# Tuning a nanobody against a bacterial Ubiquitin Mut7-C domain-containing protein

The target was a Ubiquitin Mut7-C domain-containing protein from bacteria.

Target sequence: MKLTVKCFATLMPLTPPGGSLEFHGTDVCDLLRQLSIPESEARIIFVNGIGVEKDALLHDGDRVGIFPPVGGG

Starting nanobody, numbered sequentially along the chain: QVQLVESGGGLVQAGDSLRLSCAASGRTSSILIMAWFRQAPGKEREFVAAILPAYGATYYADSVRGRFTISKDNAKNTVNLRMNSLKSEDTAIYYCAAMVGRRLGPIADEDYYDYWGQGTQVTVSS

Here is the predicted structure of the unmutated complex.
Amino acid sequence: MKLTVKCFATLMPLTPPGGSLEFHGTDVCDLLRQLSIPESEARIIFVNGIGVEKDALLHDGDRVGIFPPVGGG
Amino acid sequence: QVQLVESGGGLVQAGDSLRLSCAASGRTSSILIMAWFRQAPGKEREFVAAILPAYGATYYADSVRGRFTISKDNAKNTVNLRMNSLKSEDTAIYYCAAMVGRRLGPIADEDYYDYWGQGTQVTVSS
């Protein structure tokens, strides 16, 4: 499936080139693994403007925002 | 704990631009999302735009995408809504809202917002 992915703040360098990704998994956990993002660094996940947990399923054409912890914690 | 004050509303003509501001005070570091909602007479309150101030991420309702811009002013704990190409259907009371992010859900769902301003009237005449 194809996703649009944007990573923010300290995760920004892990954003797929052009913001588009060929995704081979099923859920947000699989996406983090494919992008090599530790689960502890993905504090907030938005899918199509909806805040989700890491076990949320992803579908073709989903727009995903990934946000790290802030405040140095 | 958080107070929100809207300003910038008024009467304008179709095609004009207007800028709304929402000043936040109190425990502003707890704010995860700031948003604008609007309510036209006889209609339900609807989502307009949101920003995650710590990250700069923005979200828009389809009806305003490309015409409205939400932005933050870091120096003032202020979120602005720049409204271009205004139409008569944009006439509404505009509310600023803040979510502290204890439980995440749809960014467009008003039930997830913890703090609300009193609203500012925008009227677009033809």
């Amino acid at each position: 499936m194809k996703l649009t992915v944007k990573c923010f703040a300290t995760l920004m360098p892990l954003t797929p080139p052009g913001g588009s990704l060929e995704f081979h998994g099923t859920d947000v956990c699989d996406l983090l693994r494919q992008l090599s993002i530790p689960e502890s660094e993905a504090r907030i996940i938005f899918v199509n403007g909806i805040g989700v947990e890491k076990d949320a399923l992803l579908h073709d054409g989903d727009r995903v925002g990934i946000f790290p912890p802030v405040g140095g914690g | 704990q958080v107070q929100l004050v809207e300003s910038g509303g008024g009467l304008v003509q179709a095609g004009d631009s207007l800028r709304l501001s929402c000043a936040a005070s109190g425990r502003t570091s707890s704010i995860l999302i700031m948003a604008w909602f609007r309510q036209a007479p006889g209609k339900e309150r609807e989502f307009v735009a949101a920003i995650l101030p710590a990250y700069g991420a923005t979200y828009y309702a389809d009806s305003v995408r490309g015409r409205f811009t939400i932005s933050k002013d870091n120096a003032k704990n202020t979120v602005n809504l720049r409204m271009n190409s205004l139409k008569s259907e944009d006439t509404a009371i505009y509310y600023c809202a803040a979510m502290v992010g204890r439980r995440l859900g749809p960014i467009a769902d008003e039930d997830y917002y913890d703090y609300w301003g009193q609203g500012t009237q925008v009227t677009v005449s033809s």

All structures and binding effects described here were predicted by computation, and none was measured.

## CDR2 and the target's aromatic residues

Round 1 applied L52M+P106L to the starting nanobody, the initial reference (the best design so far). L52, in CDR2, had rested against target F67, and P106, in CDR3, against target I50. The modelled interaction got weaker. The variant could not be placed reliably, so no new contacts explained the loss, though a more flexible side chain or loop may have contributed.

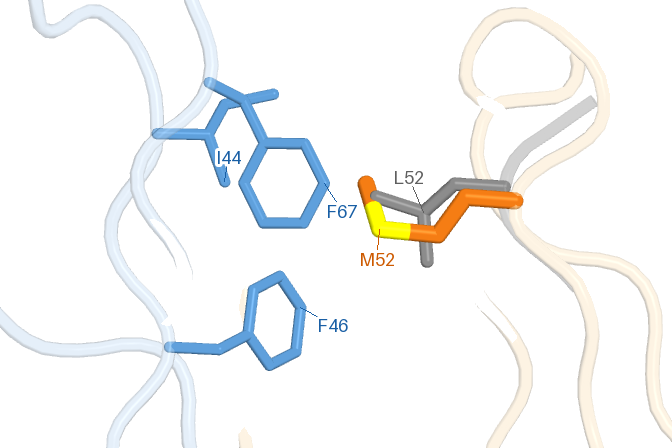
L52M is shown near target I44, F46 and F67, with the old side chain gray, the new one orange and target residues blue. In every panel, a dashed line is a polar contact in that particular model; the discussion ignores those that don't recur across predictions.

Round 2 tried A54S+Y55F. A54 had only grazed target V70, whereas Y55 lay against target F8, F67, P68 and V70 and hydrogen-bonded to the P68 backbone. A much weaker modelled interaction followed, with no dependable binding geometry. Phenylalanine lacks tyrosine's hydroxyl, so losing that bond was a plausible cause, although the serine could have shared the blame.

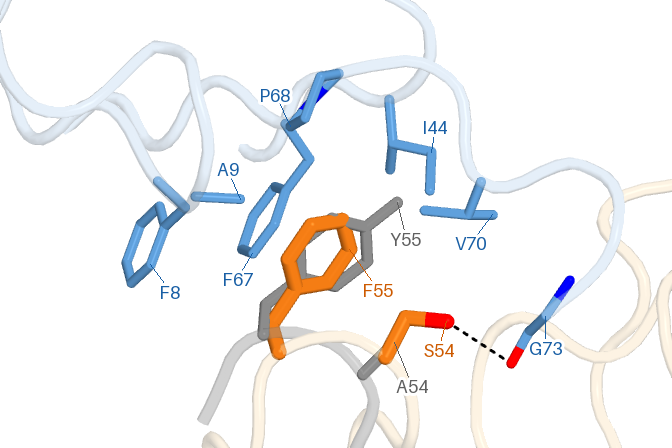
A54S+Y55F appears with target residues including F8, F67, P68 and V70.

In round 3, L32F+Y59E replaced a CDR1 leucine touching target I44 and a CDR2 tyrosine touching target F46 and G49. The modelled interaction was about unchanged, and the reference stayed. Binder F32 reached both I44 and F46, while E59 formed a salt bridge with target R63. Binder R102 also met I44, and L104 left it for target V52 and E53. These gains may simply have offset the lost tyrosine packing.

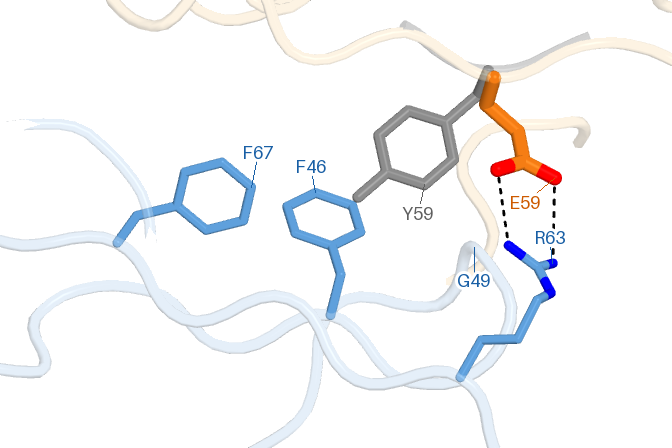
Y59E is drawn with target F46, G49, R63 and F67.

Round 4, Y55H+Y59N, changed both the tyrosine bonded to target P68 and the one lying on target F46. The modelled interaction weakened greatly, and the nanobody's position became uncertain. Smaller, more polar residues probably covered this hydrophobic surface less well.

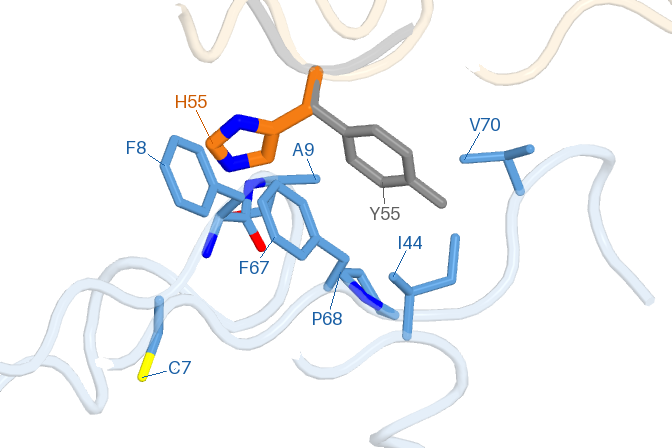
Y55H is overlaid on the reference pose near target F8, F67, P68 and V70.

## The surface around target I44, F46 and G49

Round 5 combined Y59R+P106S, altering contacts with target F46 and G49 and with target I50, respectively. The modelled interaction became far weaker. No trustworthy arrangement emerged, but a charge beside F46 or the loss of proline's backbone restraint could have been costly.

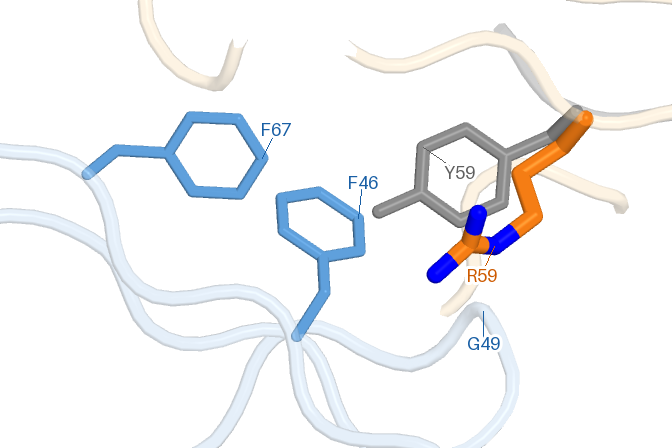
Y59R is laid onto the reference pose beside target F46, G49 and F67.

Round 6 introduced L32P+I107Y. L32 had touched target I44, while I107 had leaned on target F46 and G49 and made a backbone-to-backbone hydrogen bond with G49. This pair sharply weakened the modelled interaction and left the contacts unresolved. Proline might have distorted CDR1, and tyrosine might have been too bulky at 107.

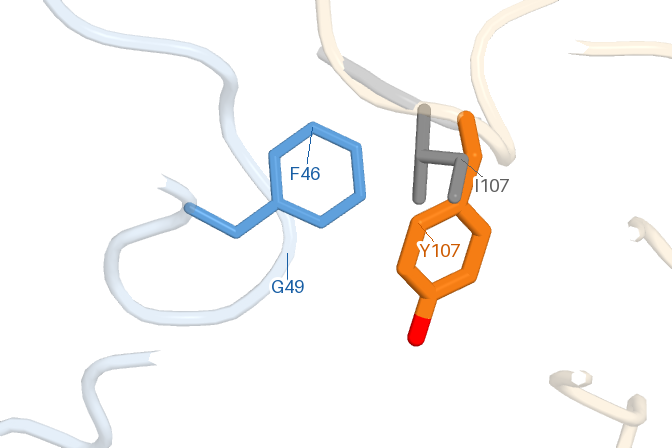
I107Y is shown with target F46 and G49.

In round 7, A57G+G105N changed an alanine set against target F8 and F67 and a glycine whose backbone bonded to that of target G51. The modelled interaction was much weaker, with no reliable placement. Removing alanine's methyl group may have cost packing, while asparagine may have disfavored a backbone shape that glycine adopts easily.

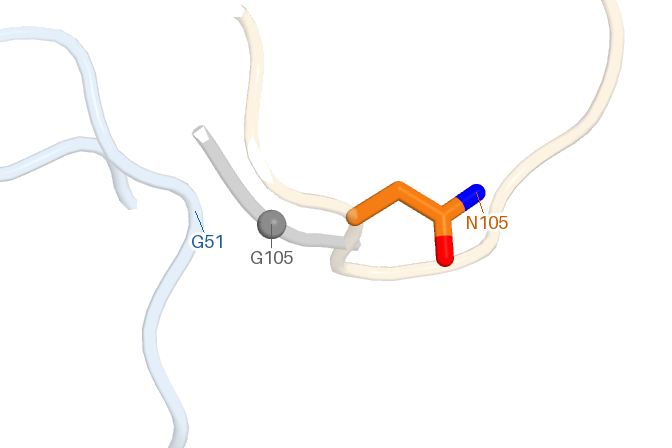
G105N appears beside target G51.

Round 8 tested Y55F+I107T, at the contacts with target P68 and target F46. Again the modelled interaction weakened markedly, and the geometry was uncertain. A second loss involving Y55F added to the suspicion that the hydroxyl mattered, but threonine also made position 107 smaller and more polar.

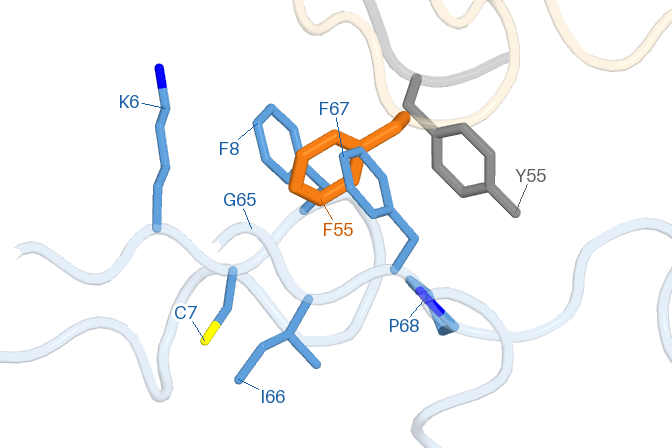
Y55F is superimposed on the reference pose near target F8, F67 and P68.

Round 9 made Y59W+I107L, replacing two residues that both touched target F46 and G49. The modelled interaction got stronger, and this variant became the reference. Binder W59 lay against target F46 and F67, and L107 kept the isoleucine's contacts, including the backbone bond. Binder L52 gained F46, while L104 lost target I44. The broad indole ring and reshaped aliphatic side chain probably fitted the aromatic surface better, though neither substitution was tested alone.

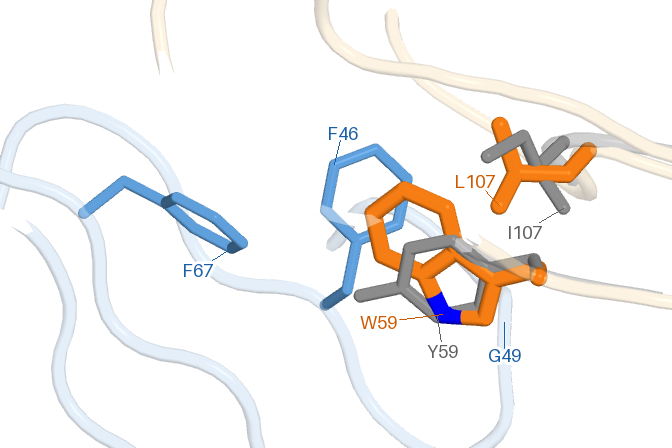
Y59W+I107L is drawn with target F46, G49 and F67.

## CDR3 and the target loop from G49 to E53

Round 10 added R102F+L104V to the new reference. R102 had no steady partner, and L104 touched target G51. The modelled interaction strengthened, so both substitutions were carried forward. Binder F102 settled against target I44, F46 and G51, V104 met target V52 and E53, and binder Y55 lost a contact with I44. The pair seemed to extend the hydrophobic interface, with the shorter valine perhaps leaving room for the ring.

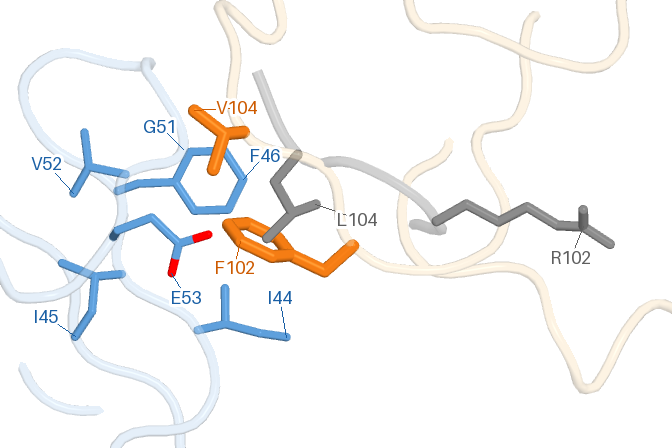
R102F+L104V is shown near target I44, F46, G51, V52 and E53, with the old binder laid onto the new pose.

In round 11, V104N+L107M altered the residues facing target V52 and E53 and target F46 and G49, respectively. The result was a weaker modelled interaction. Yet N104 added a contact with target G51 and a hydrogen bond to E53, and M107 retained leucine's contacts, so the contacts did not explain the loss. Stripping water from an amide or immobilizing methionine may have cost more than the new bond returned.

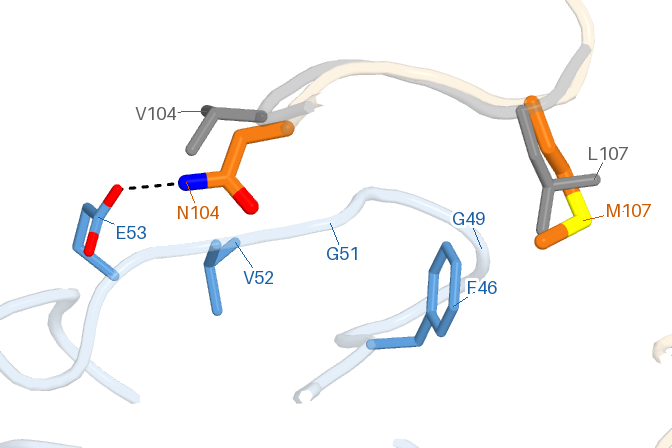
V104N+L107M appears with target F46, G49, G51, V52 and E53.

Round 12, M99R+V100E, changed two CDR3 residues with no steady target contact. The modelled interaction grew stronger, making this the reference. Neither new residue engaged the target either, leaving the gain unexplained by contacts. An indirect effect on loop shape was one possibility.

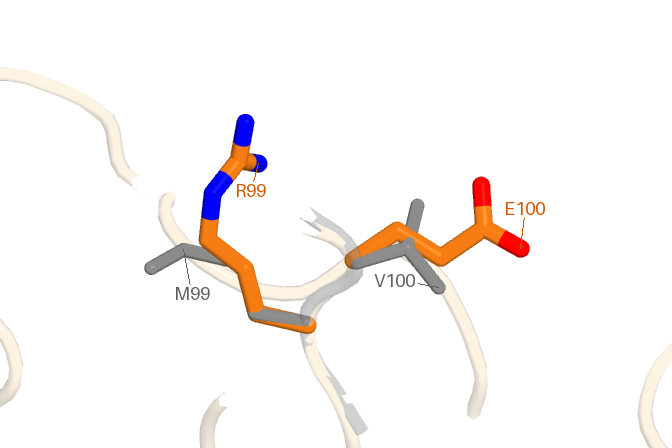
M99R+V100E is shown with no target residue near enough to draw.

Round 13 tried F102S+V104L. F102 had covered target I44, F46 and G51, and V104 had touched target V52 and E53. The modelled interaction became much weaker, and no clear pose was found. Since earlier references had carried leucine at 104, losing the aromatic ring was the likelier cause.

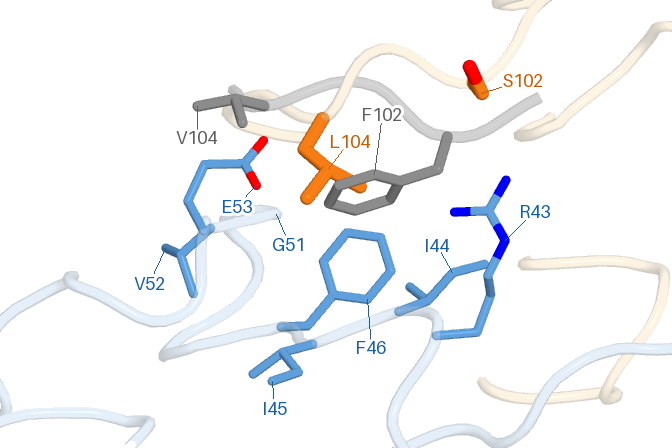
F102S+V104L is drawn with target residues including I44, F46, G51, V52 and E53.

## The hydrophobic center and its rim

Round 14 applied W59H+L107A to the tryptophan on target F46 and F67 and the leucine on target F46 and G49. It weakened the modelled interaction. Binder H59 touched only G49, and A107 kept just the backbone bond. Both had lost F46, suggesting that these positions needed enough hydrophobic bulk to reach it.

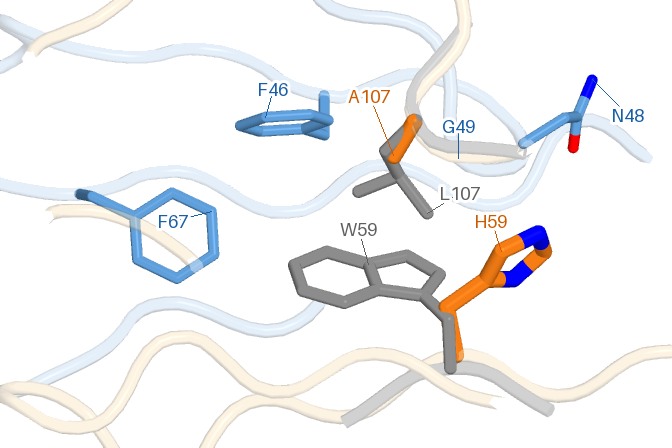
W59H+L107A appears beside target F46, N48, G49 and F67.

In round 15, G105N+P106I replaced the glycine bonded to target G51 and a proline that by then only brushed target G49 and I50. The modelled interaction was far weaker, even though N105 preserved the backbone bond and I106 pressed against I50. The contacts offered no explanation; replacing glycine and proline may have made the bound loop shape harder to adopt.

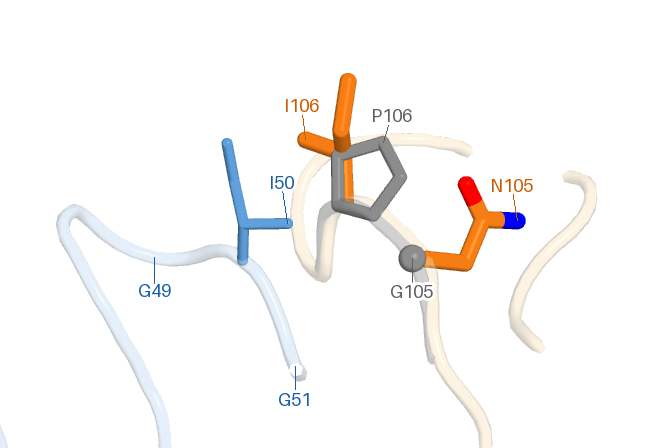
G105N+P106I is shown along target G49, I50 and G51.

Round 16 introduced Y55S+L107E. Y55 had spanned target F8, A9, F67, P68 and V70, and L107 had rested on target F46 and G49. The modelled interaction weakened severely, and the complex could not be positioned with confidence. Likely causes were the missing ring and a negative charge next to hydrophobic F46.

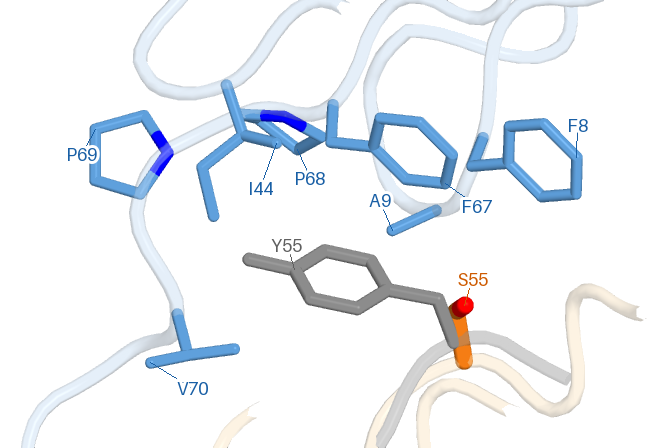
Y55S is overlaid on the reference pose near target F8, A9, F67, P68 and V70.

Round 17, A54G+L107Y, changed an alanine without steady contacts and the leucine on target F46 and G49. A far weaker modelled interaction resulted. Y107 kept leucine's contacts and backbone bond, but binder Y55 exchanged target F8 for I44. Extra bulk at 107 or a looser CDR2 may have shifted the fit.

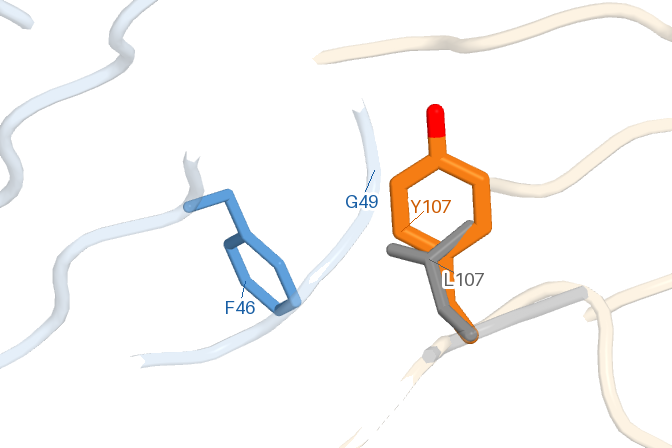
L107Y is drawn beside target F46 and G49.

Round 18 tested I33S+V104Q. I33, in CDR1, had only skimmed target F46, while V104 contacted target V52 and E53. The modelled interaction held roughly steady, and the reference was retained. S33 made no lasting contact and Q104 kept valine's partners, suggesting that these positions could accept some polar residues.

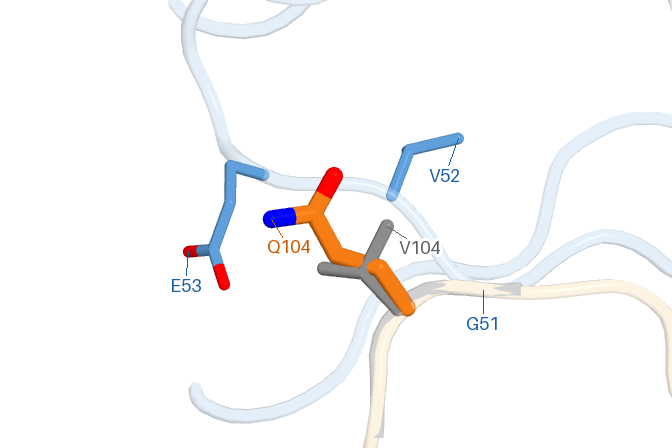
V104Q appears with target G51, V52 and E53.

## The whole interface

The best design came from round 12 and carried Y59W+M99R+V100E+R102F+L104V+I107L. Its interface was confidently predicted, and its modelled interaction was far stronger than that of the starting nanobody.

Final sequence: QVQLVESGGGLVQAGDSLRLSCAASGRTSSILIMAWFRQAPGKEREFVAAILPAYGATWYADSVRGRFTISKDNAKNTVNLRMNSLKSEDTAIYYCAAREGFRVGPLADEDYYDYWGQGTQVTVSS

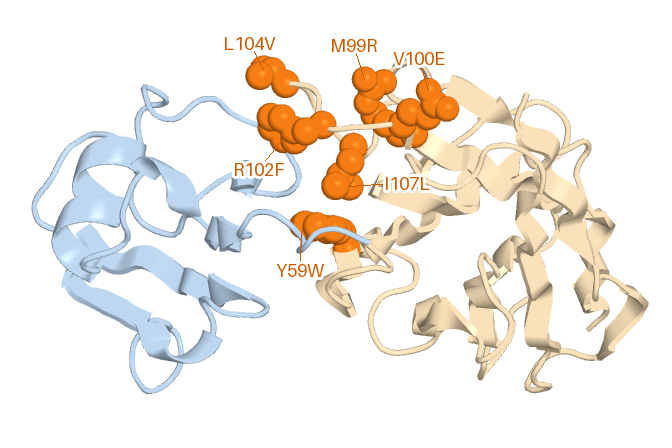
The final complex shows the target in pale blue and the binder in pale orange, with side chains that differ from the start as orange spheres.

The predictions favored covering target F8, I44, F46 and F67 with hydrophobic side chains, although paired substitutions left individual contributions uncertain. On the binder, that meant tyrosine at 55, bonded to the target P68 backbone, large aromatics at 59 and 102, and leucine at 107, supported by L32, L52 and A57. They also favored keeping G105 and P106 where CDR3 bonded to the backbone of target G49 and G51, with valine at 104 and the R99 and E100 pair away from the contact surface.

The changes to avoid, by the same predictions, were replacing Y55, shrinking F102, and making 107 very small, polar, charged or as bulky as tyrosine. Polar residues at 59 never accompanied a gain, and an added hydrogen bond or salt bridge did not guarantee a stronger modelled interaction.